An antibody Fv against a conjugal transfer protein

The starting design was an antibody Fv that sat across a largely helical face of a conjugal transfer protein and reached into the neighbouring loops. All structures and binding effects described here were computed, not measured.

Target sequence: MNTKIRSRTSFPRVLEENLYQAYQEGKRSVDFLLLFPVSEQERDQIILQVKSYSVVLDAKWRFGTVLFTAYIRH

Starting design: VH: QVQLVQSGAEVKKPGSSVKVSCKASGGGSINFVDSWVRQAPGQGLEWMGGISNISGTANYAQKFQGRVTITADESTSTAYMELSSLRSEDTAVYYCARTFIPNGSPAPFRIWGQGTMVTVSS VL: DIQMTQSPSTLSASVGDRVTITCRASQSISNWLAWYQQKPGKAPKLLIYKADWLPSGVPSRFSGSGSGTEFTLTISSLQPDDFATYYCQQYYTAVWTFGGGTKVEIK

Computed backbone of the complex, before any changes:
């Protein structure tokens, strides 16, 4: 099930809460779907931001989409 | 789910020491700090100190510096708080609490142990 | 150390009331402020962090506001489950401090 993020303003809060919740629940990964357009430069910045979380092993965009997956450390 | 489970209640005499344990069930290799917070009967919350799992370094509130020792045993996923030279005013519930350090930013206490009552009586 | 001052210390309210609790820091803590709820005999529970972020599972009737030195916790419509003691806490510095608490009682 995808976690939807509706705005740039809510992005950091929704990201952090869902990364922590996925970690606490023992989930292997969590998918995020952005409901706003992003530039190629923003895509890179988002991956760097997501990977800065210690609970995150890796993060990747699904090719051709605004959906990315954060892989959670165990 | 990560849970923090503490050792049982203790009754101690003034001048003695107490060592309370806090065992984490679950939790991987991520950055966290385990802290100890106490609450005297009818009183508020008081942070005593904490230990980082990354550096292994403890940090203490000035009030407790010299009387409290906080340690961790990574092999058992257990943190310890030892308070020495006990006085009647040390009678309190002692909580362990964990912060998760998400991206180098300060973090709140997301998980709390159930608390350990320590009674110091003459 | 950064001192945290809560007001009021005790508040009597009825179910359905809008409740506001304030917290003041002795120096700026930006938005690094958390609120905890505690019921008798139980550990505190994280209610709000970063001044106005709600953790998953916290009812939307709870909200936080403020930055710098002045912060508020608001319960838009008090429920029976909300009678508890509330603590603010700064986590701006490495020496964390709590407010004195606000007990919310049945009127």

Residues are numbered sequentially along each chain, and those labelled heavy or light belong to the antibody. Heavy CDR-H3 ran from the target's Glu16, Glu17 and Tyr20 to its loop around Ser54. CDR-H1 and the heavy N-terminus lay near target Tyr23 and Gln24, while light CDR-L2 faced the helical stretch from Pro12 to Gln21. Each round tested a mutation on the best design so far, the working design.

The first round changed light Trp53 to Phe. The tryptophan had rested against target Pro12, Arg13 and Glu16. With Phe swapped in, the Fv was predicted to be a weaker binder. It could not be placed reliably, but the smaller ring may have covered too little of the helix.

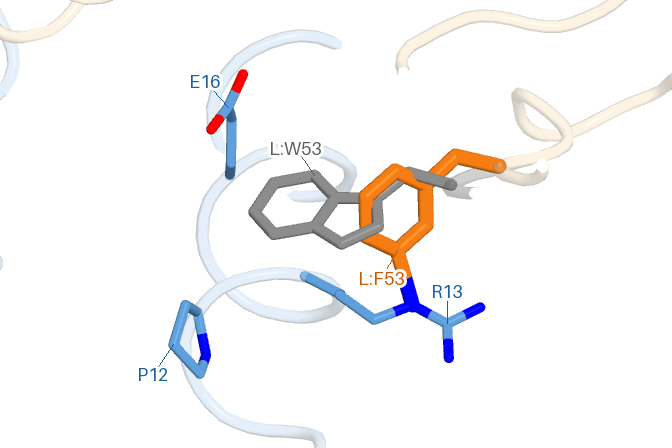
Light Trp53 to Phe near target Pro12, Arg13 and Glu16, with the old side chain gray, the new one orange and the target's residues blue. Only one of the repeated predictions is pictured each time, with dashes for its possible hydrogen bonds; a bond that most other predictions lack is treated as absent in the text.

Next came heavy Arg110 to Ile. This CDR-H3 arginine formed salt bridges with target Glu16 and Glu17 and leaned on Tyr20. In a word, the prediction was worse. No dependable binding mode emerged, plausibly because Ile offered the glutamates no charge.

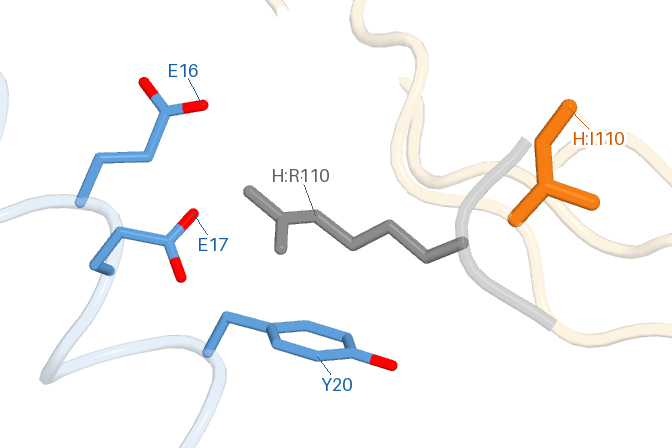
Heavy Arg110 to Ile, overlaid on the earlier pose, with target Glu16, Glu17 and Tyr20.

Heavy Arg110 to Leu replaced the same salt-bridging residue with a differently branched side chain. The predicted binding outlook was negative. The pose was again uncertain, and a different hydrophobic shape apparently could not stand in for the charge.

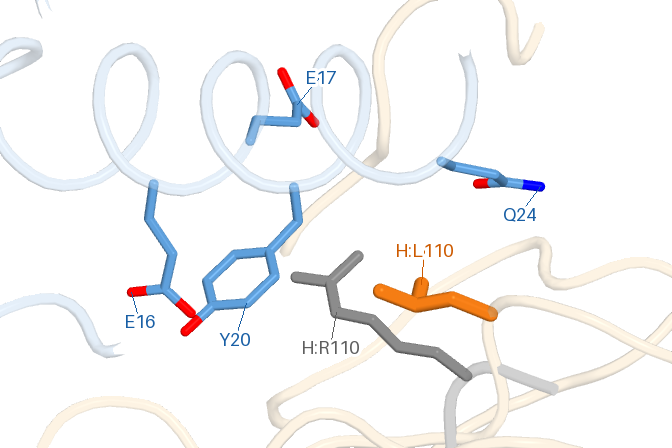
Heavy Arg110 to Leu beside target Glu16, Glu17, Tyr20 and Gln24.

Heavy Arg110 to Gly removed the side chain that had reached the glutamates and target Tyr20. Computed binding deteriorated, and the Fv's position was unresolved. With no bulk left to clash, lost interactions seemed a likelier explanation than crowding.

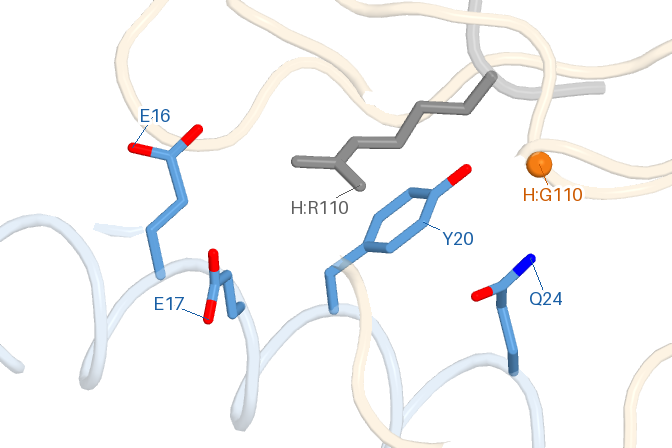
Heavy Arg110 to Gly beside target Glu16, Glu17, Tyr20 and Gln24.

Light Pro55 to Phe altered a CDR-L2 residue that only grazed target Glu17. The mutation was predicted to disfavor binding. There was no trustworthy pose to explain why, though the proline may have helped shape the loop.

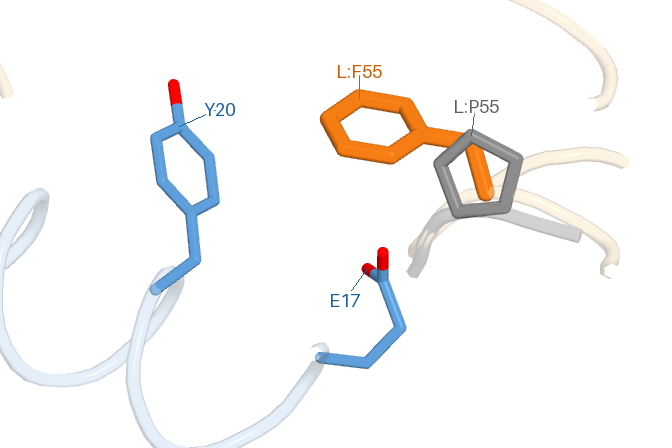
Light Pro55 to Phe, overlaid on the earlier pose, with target Glu17 and Tyr20.

Heavy Arg110 to Pro put a rigid ring where the partner of target Glu16 and Glu17 had been. The Fv ended up a weaker predicted binder, with no settled placement. The missing charge probably mattered again, perhaps along with backbone strain.

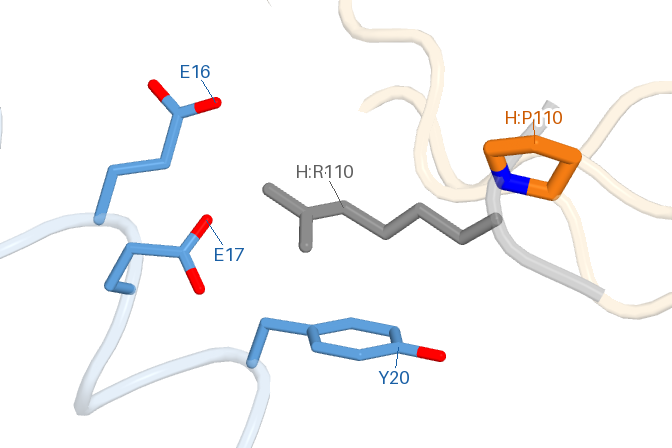
Heavy Arg110 to Pro, overlaid on the earlier pose, with target Glu16, Glu17 and Tyr20.

Heavy Pro102 to His changed a CDR-H3 residue that touched target Glu16 and Tyr53 and shared a backbone hydrogen bond with Ser54. Put briefly, the prediction was neutral. His kept only the Tyr53 contact, and heavy Asn103 lost its own with that tyrosine. Heavy Ile30 now met target Ser54 and light Tyr49 met Glu16, which may have compensated. The proline stayed.

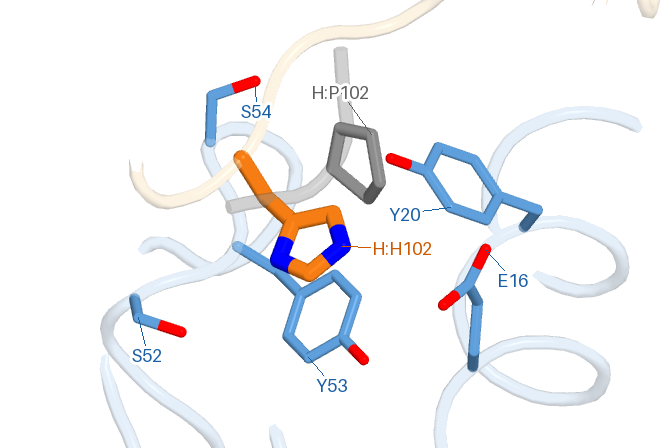
Heavy Pro102 to His among target Glu16, Tyr20, Ser52, Tyr53 and Ser54.

Heavy Arg110 to Met placed a long, flexible side chain at the site facing the glutamates and target Tyr20. The computed outlook was unfavorable, and the complex was poorly defined. Reach without charge was apparently not enough.

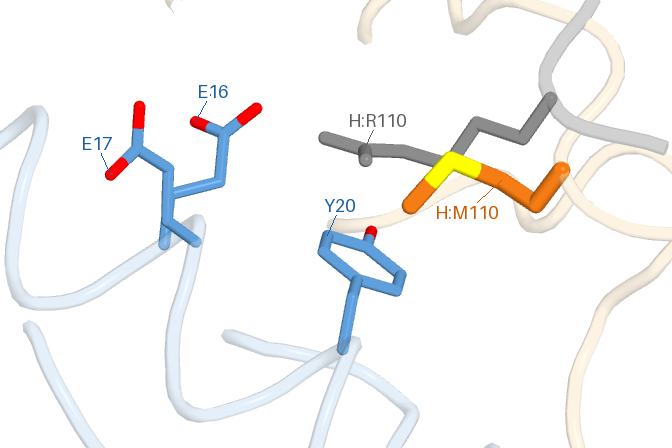
Heavy Arg110 to Met beside target Glu16, Glu17 and Tyr20.

Light Tyr49 to Lys replaced a framework residue that lay against target Glu17 and hydrogen-bonded to it. Predicted binding declined, and no convincing pose was found. Although Lys could in principle pair with glutamate, the ring and its positioned hydroxyl probably suited this spot better.

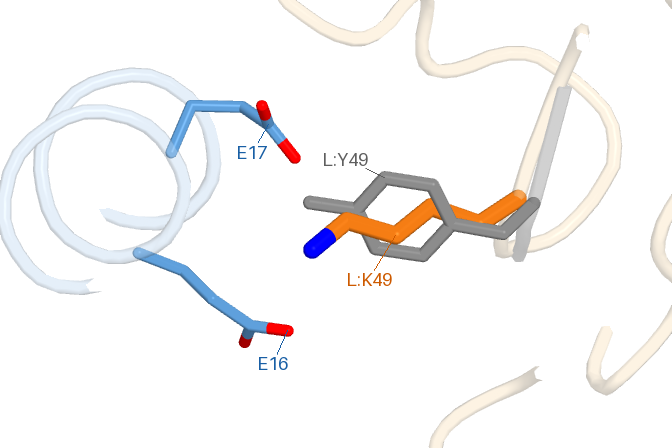
Light Tyr49 to Lys, overlaid on the earlier pose, with target Glu16 and Glu17.

Heavy Ile30 to Phe enlarged a CDR-H1 residue that touched target Tyr23, Val55 and Arg73. This was predicted to favor binding, and it entered the working design. Phe kept Tyr23 and Val55 but let go of Arg73, while heavy Gln1 gained a backbone hydrogen bond with target Gln24. The aromatic ring likely fitted this hydrophobic patch better.

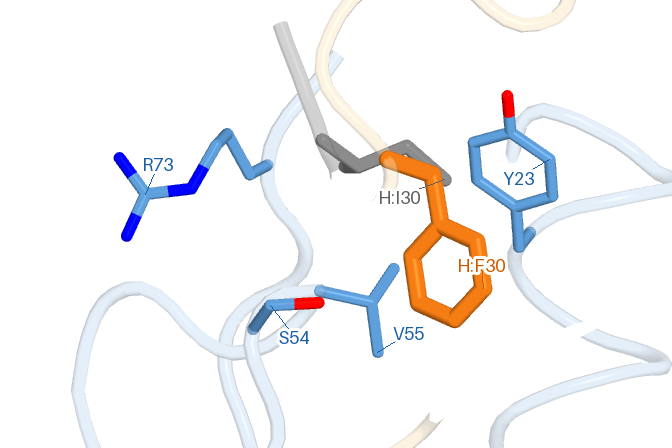
Heavy Ile30 to Phe among target Tyr23, Ser54, Val55 and Arg73.

Light Ser56 to Tyr followed. The serine touched target Gln21 and hydrogen-bonded to Glu17 through its backbone. The swap gave a stronger predicted binder and was carried forward. Tyr kept the backbone bond, left Gln21, lay against Glu17 and Asn18, and hydrogen-bonded to Asn18. Elsewhere, heavy Phe100 reached target Leu19 and the light Leu54 backbone bonded to Arg13, though heavy Pro102 lost its bond with Ser54. Wider coverage of the helix probably outweighed that loss.

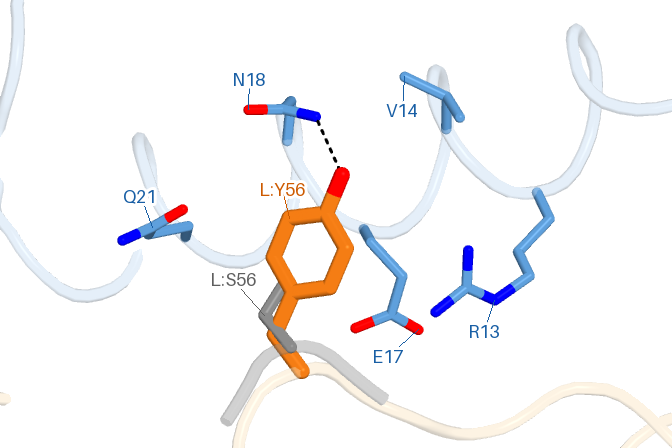
Light Ser56 to Tyr near target Arg13, Val14, Glu17, Asn18 and Gln21.

Light Leu54 to Phe changed the residue whose backbone now bonded to target Arg13. The prediction, in a word, was worse. Phe rested on Arg13 without that bond. Light Tyr56 picked up target Gln21, but heavy Phe100 lost Leu19 and light Tyr49 lost Glu16, suggesting that the larger ring had shifted the fit.

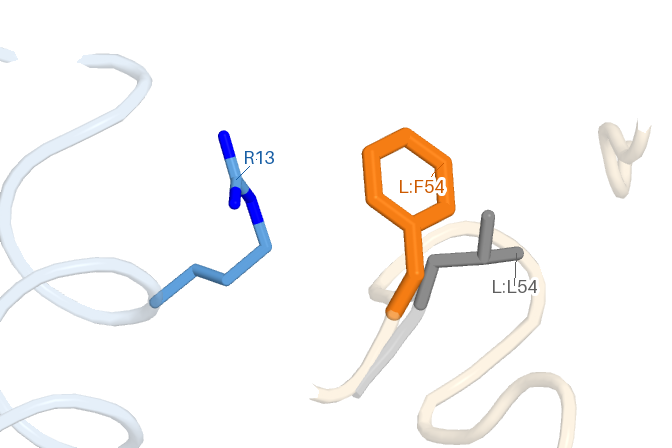
Light Leu54 to Phe beside target Arg13.

Heavy Ile101 to Gly stripped the side chain from a CDR-H3 residue that by now only brushed target Ser54. The predicted outlook was strongly positive, and this large gain made it the working design. Gly had only marginal contact with target Glu16 and Tyr53, so contacts did not explain the result. Less bulk or a freer backbone may have let the loop settle.

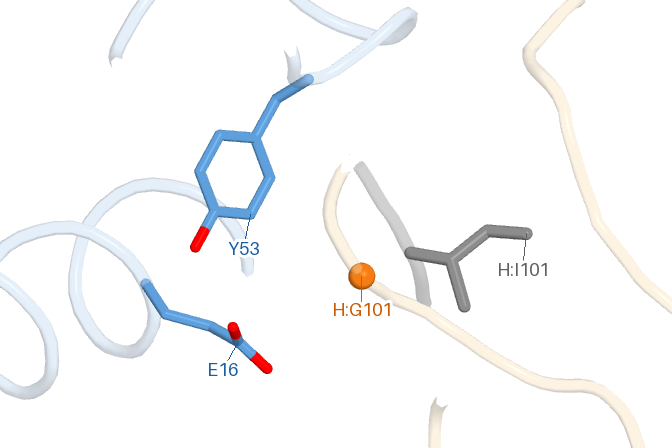
Heavy Ile101 to Gly near target Glu16 and Tyr53.

Heavy Ser29 to Gln lengthened a CDR-H1 residue that just reached target Arg73. Computed binding remained comparable, and the serine was retained. Gln skimmed target Ser54, Arg73 and His74, probably too lightly to matter.

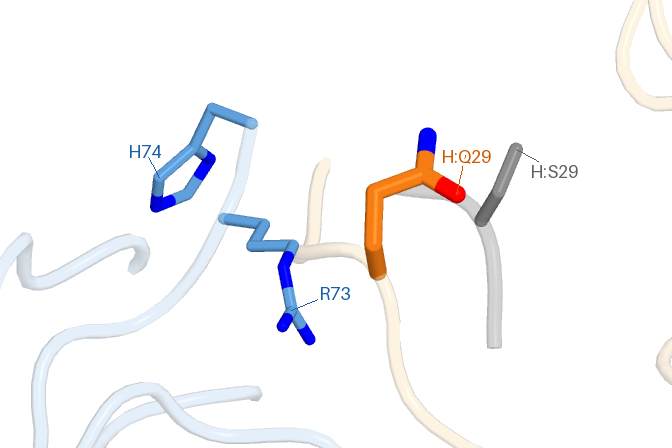
Heavy Ser29 to Gln near target Arg73 and His74.

Heavy Asn103 to Lys replaced a residue that lay against target Ser52 and hydrogen-bonded to its backbone through both main chain and side chain. The predicted influence on binding was neutral, so Asn stayed. Lys kept the main-chain bond and traded the other Ser52 contacts for one with Ser54, apparently an even exchange.

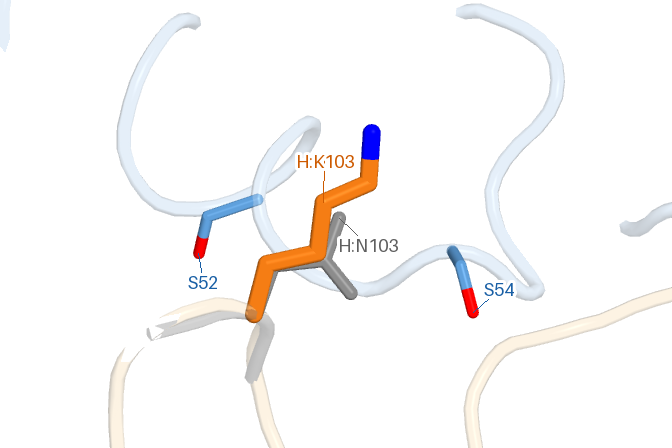
Heavy Asn103 to Lys beside target Ser52 and Ser54.

Heavy Gly28 to Leu added a side chain where CDR-H1 passed lightly over target Tyr23 and His74. The variant was predicted to bind much like the working design and was not kept. Leu made fuller contact with both residues, but any benefit may have been offset by lost flexibility.

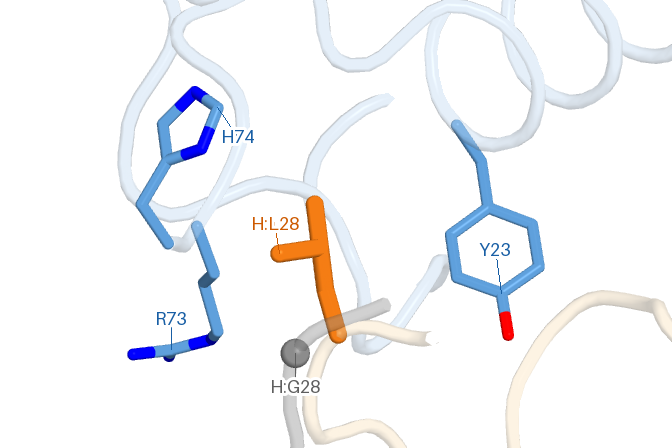
Heavy Gly28 to Leu near target Tyr23, Arg73 and His74.

Heavy Pro102 to Ser revisited a residue that now sat against target Ser52 and Tyr53. Summed up, the prediction was neutral, and Pro remained. Ser held the same contacts, which, together with the His result, suggested that the proline ring was not essential.

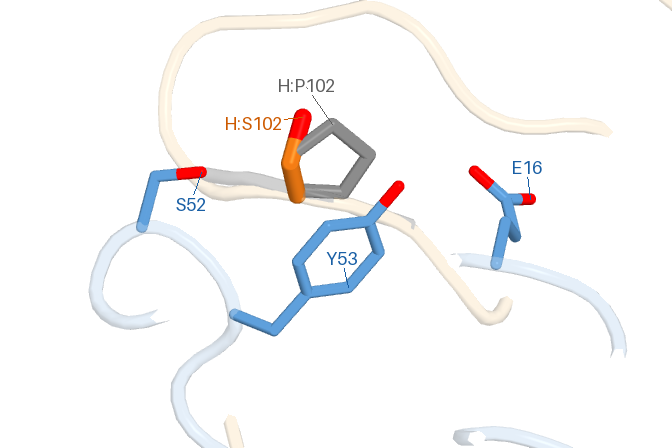
Heavy Pro102 to Ser near target Glu16, Ser52 and Tyr53.

The best design overall carried heavy Ile30 to Phe, light Ser56 to Tyr and heavy Ile101 to Gly. Its predicted binding was far better than the start's, and its interface was modelled with confidence.

Final design: VH: QVQLVQSGAEVKKPGSSVKVSCKASGGGSFNFVDSWVRQAPGQGLEWMGGISNISGTANYAQKFQGRVTITADESTSTAYMELSSLRSEDTAVYYCARTFGPNGSPAPFRIWGQGTMVTVSS VL: DIQMTQSPSTLSASVGDRVTITCRASQSISNWLAWYQQKPGKAPKLLIYKADWLPYGVPSRFSGSGSGTEFTLTISSLQPDDFATYYCQQYYTAVWTFGGGTKVEIK

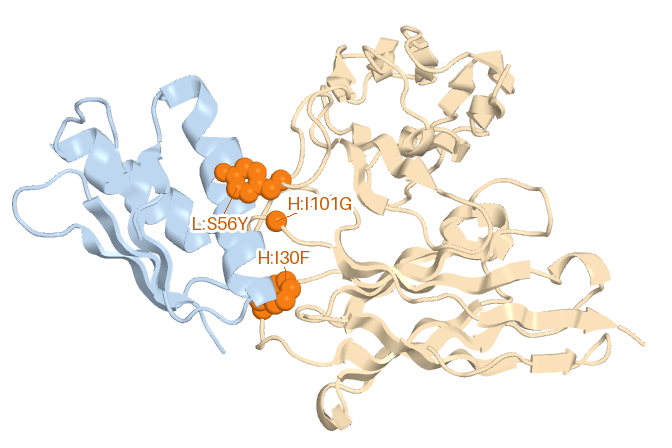
The whole final complex, with the target pale blue, the binder pale orange and the side chains that differ from the start as orange spheres.

For this target, the predictions favored arginine at heavy 110, opposite Glu16 and Glu17; every uncharged replacement tried fared worse. Along the same helix they favored large aromatics on the light chain: Tyr49 hydrogen-bonding to target Glu17, Trp53 over Pro12 and Arg13, and Tyr56 reaching Asn18. They also favored heavy Phe30 against target Tyr23 and Val55. Heavy Phe100, never mutated, spanned target Glu16, Leu19, Tyr20, Tyr53 and Val55, and the predictions strongly preferred glycine to isoleucine beside it at heavy 101.

Heavy positions 28, 29, 102 and 103 tolerated the mutations tried without gaining from them. The predictions argued against removing the charge at heavy 110, shrinking light Trp53, trading light Tyr49 for lysine, or putting phenylalanine in place of light Leu54 or Pro55.